What makes a better minibinder for bL9? A mutation-by-mutation walk through one design run

The target is the large ribosomal subunit protein bL9 from Bacteria, and the binder is a 74-residue minibinder.

Target sequence: MQVILRDDVPNLGKIGDVVRVKPGYARNFLLPRGLAVEASGKNLRMLEHQKRIIGVKAEHEQKAADALAGKLEGLALTVKANAGEGGRLFGSVTNLDVERLLAEKGFHVDRRRIGLDEPLKQLGTFPIVVQVGRAARATVQLTVEPA
Starting binder: SEEDEDDEETEEDEALFFKGFAKLEAAMEKVEEIFDDMEGMDPEVKEKMLYRTKLAMFLGFLAAFNEMKRARRQ

Structure prediction before any mutation:
Amino acid sequence: MQVILRDDVPNLGKIGDVVRVKPGYARNFLLPRGLAVEASGKNLRMLEHQKRIIGVKAEHEQKAADALAGKLEGLALTVKANAGEGGRLFGSVTNLDVERLLAEKGFHVDRRRIGLDEPLKQLGTFPIVVQVGRAARATVQLTVEPA
Amino acid sequence: SEEDEDDEETEEDEALFFKGFAKLEAAMEKVEEIFDDMEGMDPEVKEKMLYRTKLAMFLGFLAAFNEMKRARRQ
């Protein structure tokens, strides 16, 4: 009897594996405990279709993230800020400011994905790491200039 | 096989499947958003976990739908 595993089963297989087992094992252990579903021809076709869709979507999202990371890598951002003696800012530059600068360049990146945990309080050039999607990162170059 | 009457589906079964599947797809999208908000995780591990989670959701839906069909015909 063939079944599709709904979870990892030690010594039998991983989630989504199609395995052949004794009918008693399936009927008395796997199926009642929700560890498997029957591997009918329809269920197998639906499983393979869903695996393909899920896998293709993940690959497409990864490729899109990589492309965006490539466009962001080394991107120069400039913000003008009021500074006093020694280049210390009167205010600060935050990840919200970086989000806005990126949006002005046509890049829509959530501020929580911008690696600027503490506000900048100095003039200078700072590398800022940006997470892109689930699996990519880029470094932008932020220059804080005197207004 | 011709002897496998348990695989027969009615129009009601199809309507229930599509309704349930639409809810499953919406739930999968919400899970994707949750994973997108995660920080500090190895990107390859995150993608594998997301794939596994969506597959588990689909198989759970399939099991529930098949059980509902069986219960309704008894």

Everything below, structures and binding effects alike, is a computed estimate rather than a measurement, and only experiments could confirm it.

Trial 1 makes D4E/L24Y in the starting design. The double mutant is a better predicted binder and becomes the current lead. Position 24 is in the binder's helix 1, where Leu24 has no steady contact with the target. Tyr24 packs on the target's Gln50 and hydrogen-bonds to it. Position 4 is in the binder's N-terminal loop and touches nothing steadily as either Asp or Glu. The likely reason for the gain is that tyrosine offers both a ring and a polar group to a glutamine, while leucine offers only grease.

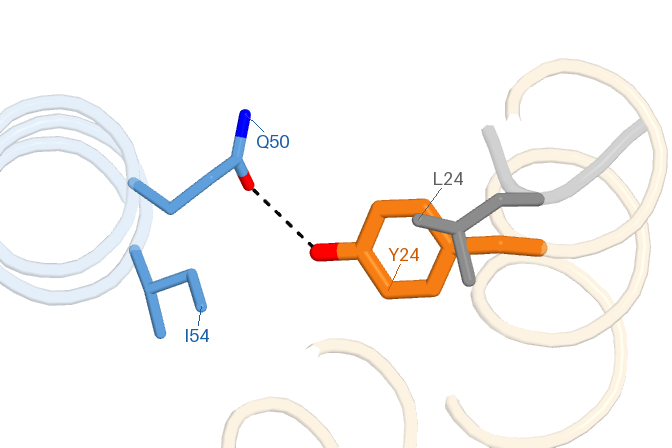
Close-up of L24Y, with the old side chain in gray, the new one in orange and the target's Gln50 and Ile54 in blue. The close-ups each come from a single predicted structure, whose polar contacts are dashed; the text counts only contacts that most of the models share.

Trial 2 tests E3L/E39P on the current lead. Predicted affinity is essentially unchanged, so the lead stays as it was. Binder residue 3 is in the N-terminal loop, away from the target, and remains without a contact as Leu. Glu39, in the loop between the two helices, only grazes the target's Gln131, and Pro39 gives up even that. With so little contact at either position, a flat result is probably what one should expect.

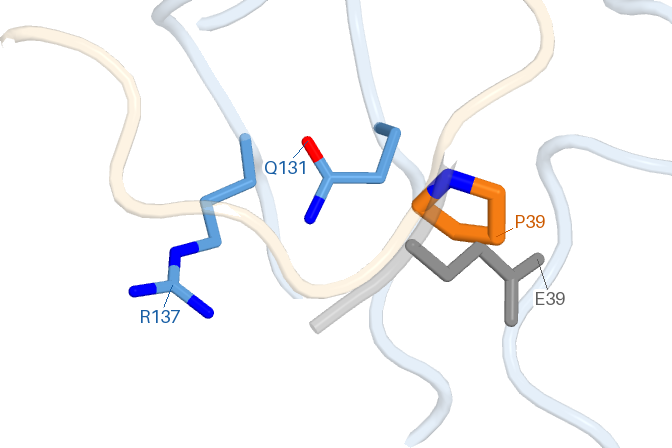
Close-up of E39P, with the target's Gln131 and Arg137 drawn.

Trial 3 combines F17I/F35L/L62E. The triple mutant is a far poorer predicted binder, and the lead is kept. In the lead, Phe17 (helix 1) and Leu62 (helix 2) both pack on the target's Met46, while Phe35, further along helix 1, brushes Arg134. For the mutant, the model finds no arrangement it can trust, so the new side chains have no contacts worth reading. A plausible culprit is Glu62, which would put a charge where a greasy side chain meets a methionine, but the three mutations can't be separated.

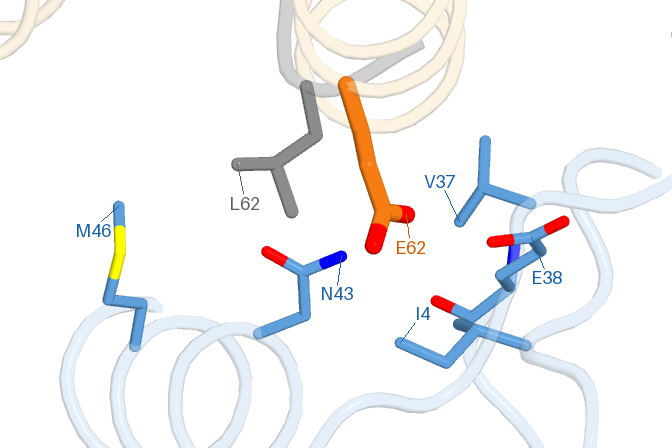
Close-up of L62E, the variant laid onto the earlier design's pose, with the target's Ile4, Val37, Glu38, Asn43 and Met46 drawn.

Trial 4 brings in P43T/Y51F. It underperforms the current lead in silico, by a clear but not drastic margin, and is dropped. Both positions are in the binder's helix 2. Thr43 still packs on the target's Ala135, as Pro43 does. Tyr51 packs on Ile54 and Gly55 of the target, whereas Phe51 keeps only Ile54. Losing the tyrosine's hydroxyl may be part of the cost, though P43T could also contribute.

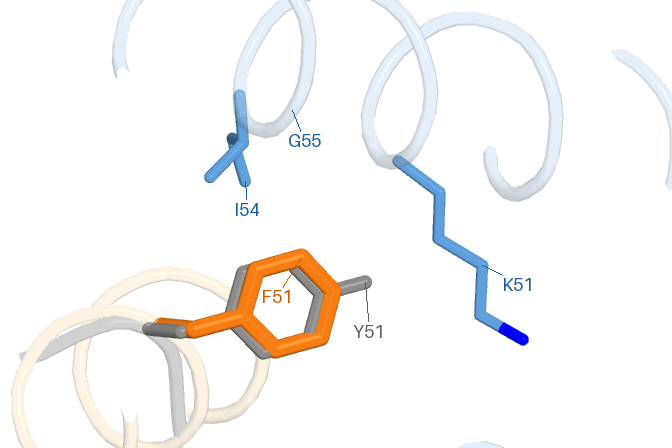
Close-up of Y51F, with the target's Lys51, Ile54 and Gly55 drawn.

Trial 5 pairs F17Y/Y24R, both in helix 1. Predicted affinity comes out level with the lead, which therefore stands. Tyr17 goes on packing against the target's Met46 just as Phe17 does. Arg24, by contrast, loses both the hydrogen bond and the packing that Tyr24 has with Gln50. Elsewhere, the binder's Phe65 picks up a contact with Met46, which may offset some of that loss. One aromatic ring seems able to stand in for another at position 17.

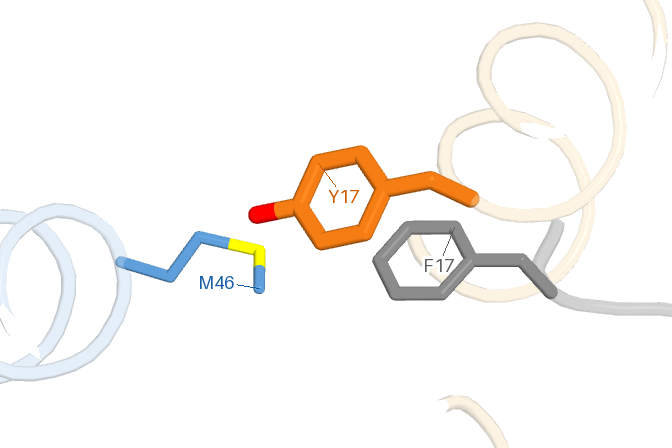
Close-up of F17Y, with the target's Met46 drawn.

Trial 6 stacks four mutations, F17V/G40W/L55I/L59Q. Predicted affinity is much lower, and the lead remains. Before the change, Phe17 packs on Met46, Leu55 on Ile15 and Lys51, and Leu59 on Ile4 and Arg6, all on the target; Gly40, in the loop between the helices, just brushes Arg137. Afterwards the model offers no reliable placement of the binder. Gln59 is a reasonable suspect, since it sets a polar side chain against an isoleucine, but the blame can't be assigned within a set of four.

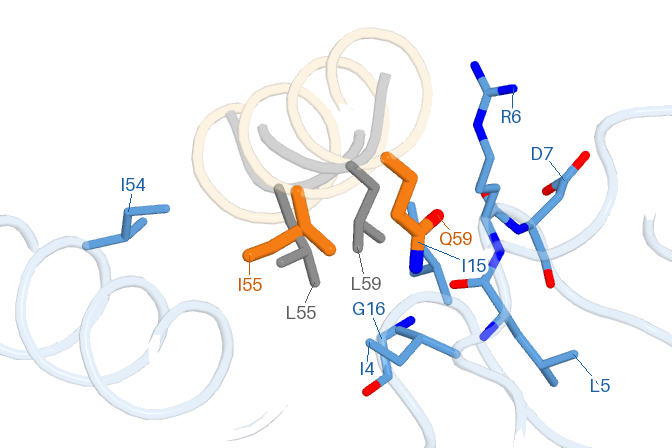
Close-up of L59Q and L55I, the variant laid onto the earlier design's pose, with the target's Ile4, Leu5, Arg6, Asp7, Ile15, Gly16 and Ile54 drawn.

Trial 7 introduces K54T/F58L/N66D, all in helix 2. This variant outperforms the lead in silico by a wide margin and takes its place. Lys54 packs on the target's Ile54 but sits near Lys57, a like charge; Thr54 packs on Gln50 and Ile54 without that clash. Leu58 keeps the contacts with Met46 and Gln50 that Phe58 had, giving up Leu47. Asn66 barely reaches the target's Asn43, while Asp66 hydrogen-bonds to it. The binder also shifts on the target: Phe17 gains Lys42, Phe21 gains Met46, and Pro43 trades Ala135 for Gly133, while Lys46 and Leu50 lose Arg134. Removing a positive charge from beside a lysine is one likely help, but the three mutations arrive together and share the credit.

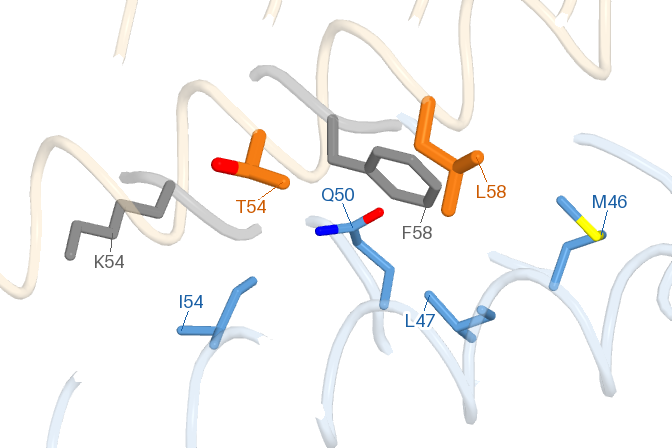
Close-up of F58L and K54T, with the target's Met46, Leu47, Gln50 and Ile54 drawn.

Trial 8 applies E9Y/F21W/D66Y to the new lead. The result is a far poorer predicted binder, and the lead holds. In the lead, Glu9, in the N-terminal loop, forms a salt bridge with the target's Lys42, Phe21 in helix 1 packs on Met46, and Asp66 near the end of helix 2 hydrogen-bonds to Asn43. The mutant gives no dependable pose. Two of its changes swap an acid for a bulky neutral ring, and losing the charge facing Lys42 probably hurts, though the trial doesn't isolate it.

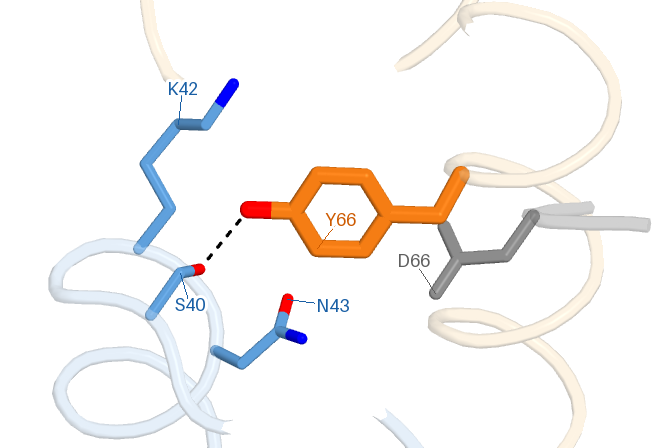
Close-up of D66Y, with the target's Ser40, Lys42 and Asn43 drawn.

Trial 9 tries E9L/Y24L/L58Y/A64G. Predicted affinity drops a long way, and the lead is unchanged. At stake are Glu9's salt bridge with the target's Lys42, Tyr24's hydrogen bond to Gln50, and Leu58's packing on Met46 and Gln50; Ala64, in helix 2, has no steady contact. Once again the model can't place the mutant with confidence. Tyr58 may be too large for the space leucine fills, but E9L also removes a charge pair, and nothing here tells the two apart.

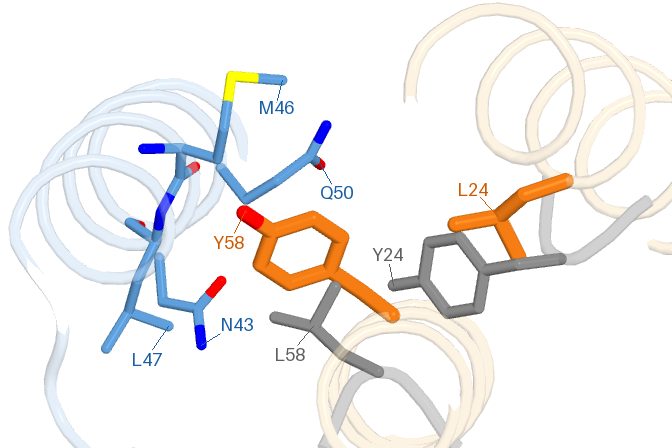
Close-up of L58Y and Y24L, with the target's Asn43, Met46, Leu47 and Gln50 drawn.

Trial 10 changes helix 2 with Y51F/T54I/L59V. It underperforms heavily in silico, and the lead is retained. This time the pose is readable. Phe51 still packs on the target's Ile54. Ile54 of the binder merely grazes the target's own Ile54, where Thr54 packs on both Gln50 and Ile54. Val59 keeps Ile4 and Arg6 and adds Val37. Further off, Tyr24's hydrogen bond to Gln50 and Pro43's contact with Gly133 disappear, while Phe21 gains Gln50, Leu58 gains Leu47, and Ala63 swaps Arg6 for Val37. Weaker contact at position 54 may matter, but these changes don't really account for so large a fall.

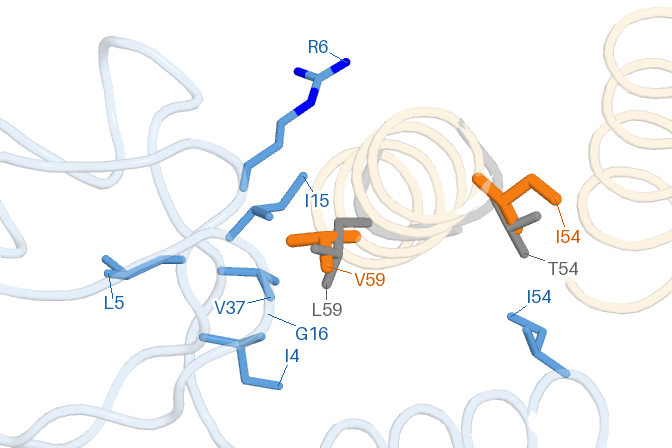
Close-up of L59V and T54I, with the target's Ile4, Leu5, Arg6, Ile15, Gly16, Val37 and Ile54 drawn.

Trial 11 places T54Y/L55Q side by side in helix 2. The pair is a much poorer predicted binder, so the lead carries on. Thr54 packs on the target's Gln50 and Ile54, and its neighbor Leu55 on Ile15 and Lys51. With both replaced, no trustworthy pose emerges. Gln55 likely suits Ile15 badly because it is polar, and Tyr54 is far bulkier than threonine; either or both could be responsible.

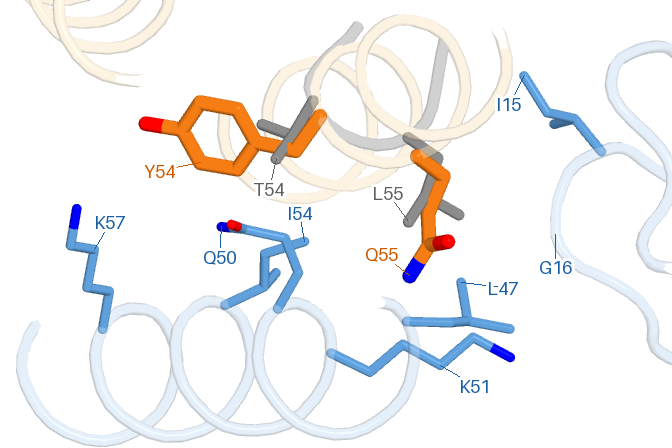
Close-up of T54Y and L55Q, the variant laid onto the earlier design's pose, with the target's Ile15, Gly16, Leu47, Gln50, Lys51, Ile54 and Lys57 drawn.

Trial 12 tests F17M/E47Q/L55F. Predicted affinity is far lower, and the lead survives. Met17 keeps both of Phe17's partners on the target, Lys42 and Met46. Phe55 touches more than Leu55 does, adding Leu47, Gln50 and Ile54 to Ile15 and Lys51. Gln47, in helix 2, still packs on Arg134 but loses Glu47's salt bridge with it. The pose shifts as well, costing Glu9's salt bridge with Lys42, Tyr24's hydrogen bond to Gln50 and Pro43's contact with Gly133; Glu14, Phe21 and Met28 gain contacts with Arg45, His49 and Gln50. The lost charge pairs probably outweigh the extra packing.

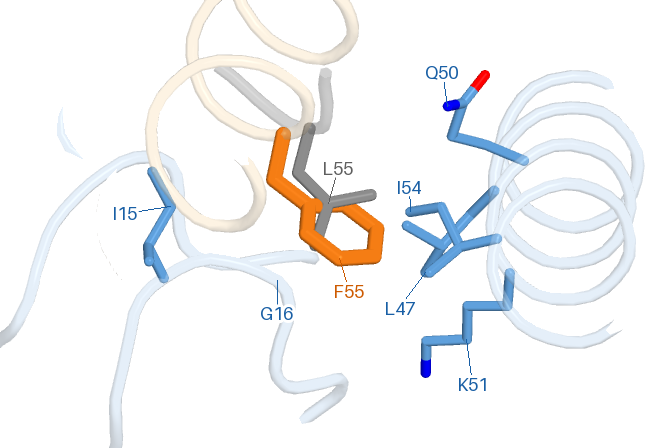
Close-up of L55F, with the target's Ile15, Gly16, Leu47, Gln50, Lys51 and Ile54 drawn.

Trial 13 makes E39P/E44K/K48E/L50Y. The quadruple mutant is a better predicted binder and becomes the current lead. Leu50, in helix 2, has no steady contact in the previous lead; Tyr50 packs on the target's Ile54 and Lys57. Pro39 replaces a glutamate that sat near Asp110, a like charge. Lys44 now packs on Arg134, despite the two positive charges, and Glu48 touches nothing steadily, as Lys48 did. Leu55 adds Gln50 and Ile54, while Phe17 loses Lys42, Thr54 stops packing on Gln50, and Tyr24 loses its hydrogen bond there. The new aromatic contact at position 50 is a likely contributor, though not a proven one.

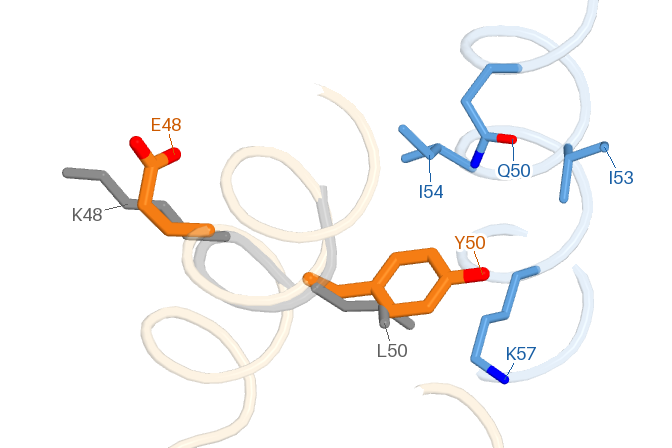
Close-up of L50Y and K48E, with the target's Gln50, Ile53, Ile54 and Lys57 drawn.

Trial 14 applies D42E/T54D/L55Q/G60A. It is a far poorer predicted binder, and the lead stays. The binder settles in a different pose, in which Asp54 hydrogen-bonds to the target's His49 and packs on it, and Gln55 packs there too. Gone are Thr54's hydrogen bond to Gln50 and Leu55's packing on Ile15, Gln50 and Ile54. The light touches of Asp42 on Arg113 and Gly60 on Arg6 also vanish. Replacing a greasy residue with a polar one at 55 plausibly loosens the original fit, but four mutations share the result.

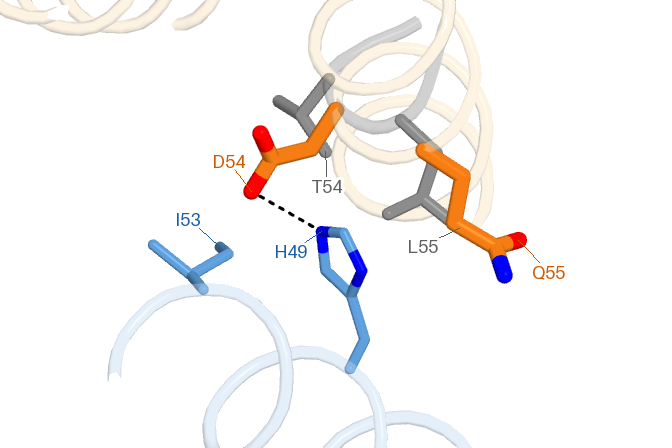
Close-up of L55Q and T54D, the old binder laid onto the new pose, with the target's His49 and Ile53 drawn.

Trial 15 pairs E3L/F18K. Predicted affinity barely moves, and the lead is kept. Neither residue 3 in the N-terminal loop nor residue 18 in helix 1 has a steady target contact, before or after. Phe17 regains packing on the target's Lys42, with no visible benefit. Positions this detached from the target probably have little direct say in binding.

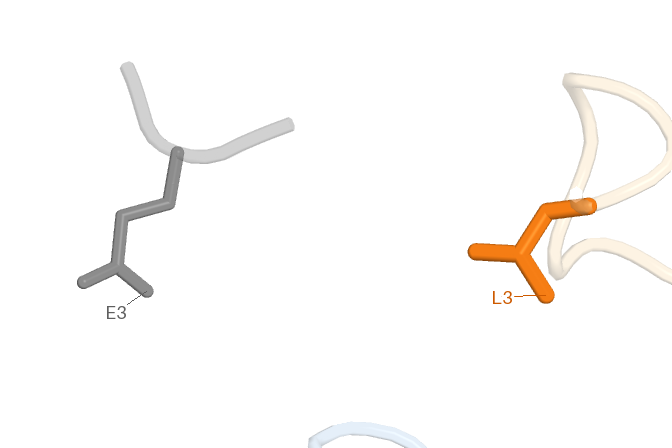
Close-up of E3L, the old binder laid onto the new pose, with no target residue close enough to be drawn.

Trial 16 combines D36P/R52Q/L55M/F61Q. In silico it underperforms by a large margin, leaving the lead in place. Asp36, in helix 1, loses its salt bridge with the target's Lys57 on becoming Pro. In helix 2, Gln52 loses Arg52's salt bridge with Asp8 and only brushes Ile15. Met55 still packs on Ile15 but exchanges Gln50 and Ile54 for Gly16, Leu47 and Lys51, and Gln61 drops a faint touch on Met46. Glu9's salt bridge with Lys42 goes too, while Leu59 gains Ile15 and Phe65 gains Lys42. Losing several charge pairs at once is the likeliest explanation.

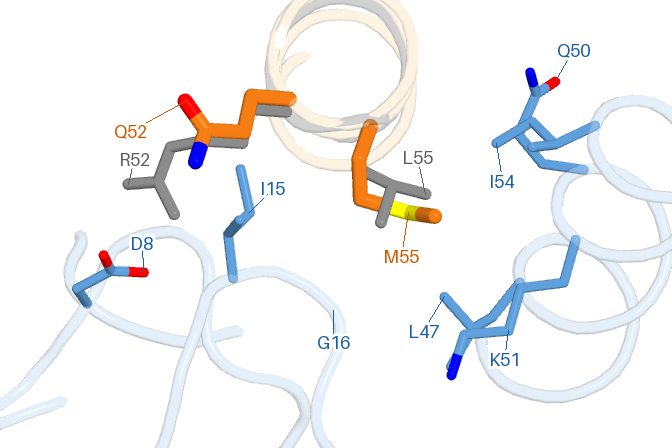
Close-up of L55M and R52Q, with the target's Asp8, Ile15, Gly16, Leu47, Gln50, Lys51 and Ile54 drawn.

Trial 17 tries Y24K/D42G/Y51D/L59V. Predicted affinity is far lower, and the lead is not replaced. In the lead, Tyr51 packs on the target's Ile54 and Leu59 on Ile4 and Arg6, while Tyr24 and Asp42 only brush Gln50 and Arg113. The mutant has no credible pose to examine. Asp51 would set a charge against an isoleucine, which is a probable problem, though not an isolated one.

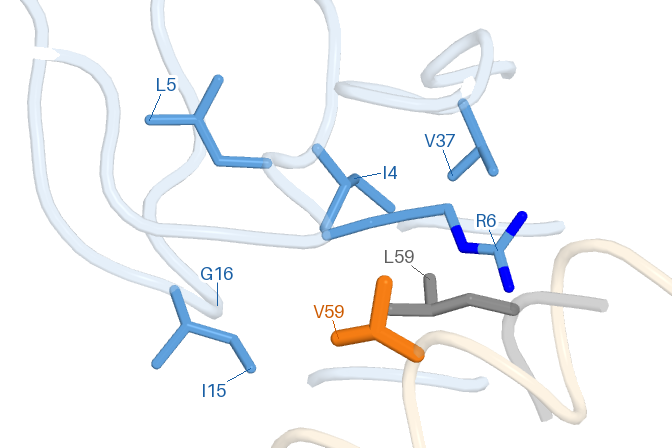
Close-up of L59V, with the target's Ile4, Leu5, Arg6, Ile15, Gly16 and Val37 drawn.

The best design overall is therefore the one from trial 13, which also carries the mutations of trials 1 and 7. It is a far better predicted binder than the starting design.

Final binder: SEEEEDDEETEEDEALFFKGFAKYEAAMEKVEEIFDDMPGMDPKVKEEMYYRTTLAMLLGFLAAFDEMKRARRQ

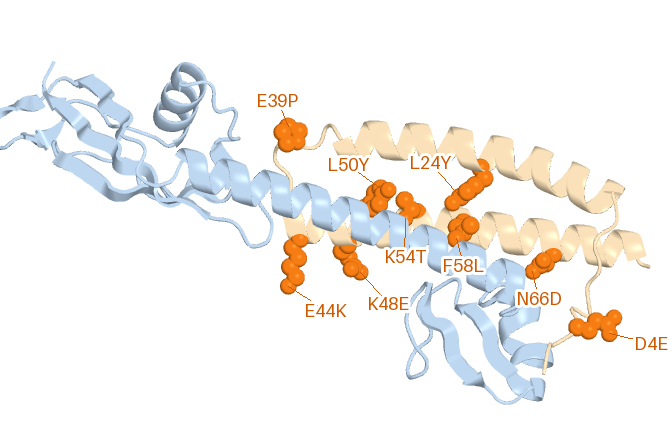
The whole final complex, with the target in pale blue, the binder in pale orange and the side chains that differ from the start as orange spheres.

What do the predictions favor against this target? First, a greasy strip along helix 2. Leu55, Leu58, Leu59 and Leu62 cover the target's Ile15, Met46, Ile54 and Ile4, along with the less greasy Asn43, Gln50 and Arg6. Every replacement tried at 55, 59 and 62 sits in a losing trial, even those that stay greasy, so leucine is the safe choice, although none of those changes was tested alone. At 58, Leu arrives in a winning set and Tyr in a losing one.

Second, aromatic residues at a few points. Position 17 accepts Phe or Tyr against Met46, while Ile, Val and Met there appear only in losing sets. Tyr50 and Tyr51 both lie on Ile54, and replacing Tyr51 with Phe or Asp never accompanies a gain. Tyr24 helps at first, yet Arg24 does as well in trial 5, so that position looks tolerant.

Third, charges that match the target's. Acids at 9, 32, 36 and 47 pair with the target's Lys42, Lys57 and Arg134, and Arg52 pairs with Asp8. Losses at 9, 36, 47 and 52 all coincide with much poorer predictions, always in company. Small polar residues suit two more places: Thr54 beside Gln50 and Asp66 beside Asn43.

What to avoid, then, is polar or charged side chains within the leucine strip, bulk at 54 or 58, and the loss of several salt bridges at once. Lys44 beside Arg134 came along in a winning set and is no argument for placing like charges together. More contacts are no guarantee either, as L55F shows. Positions 3 and 18, which don't touch the target, are freer to change.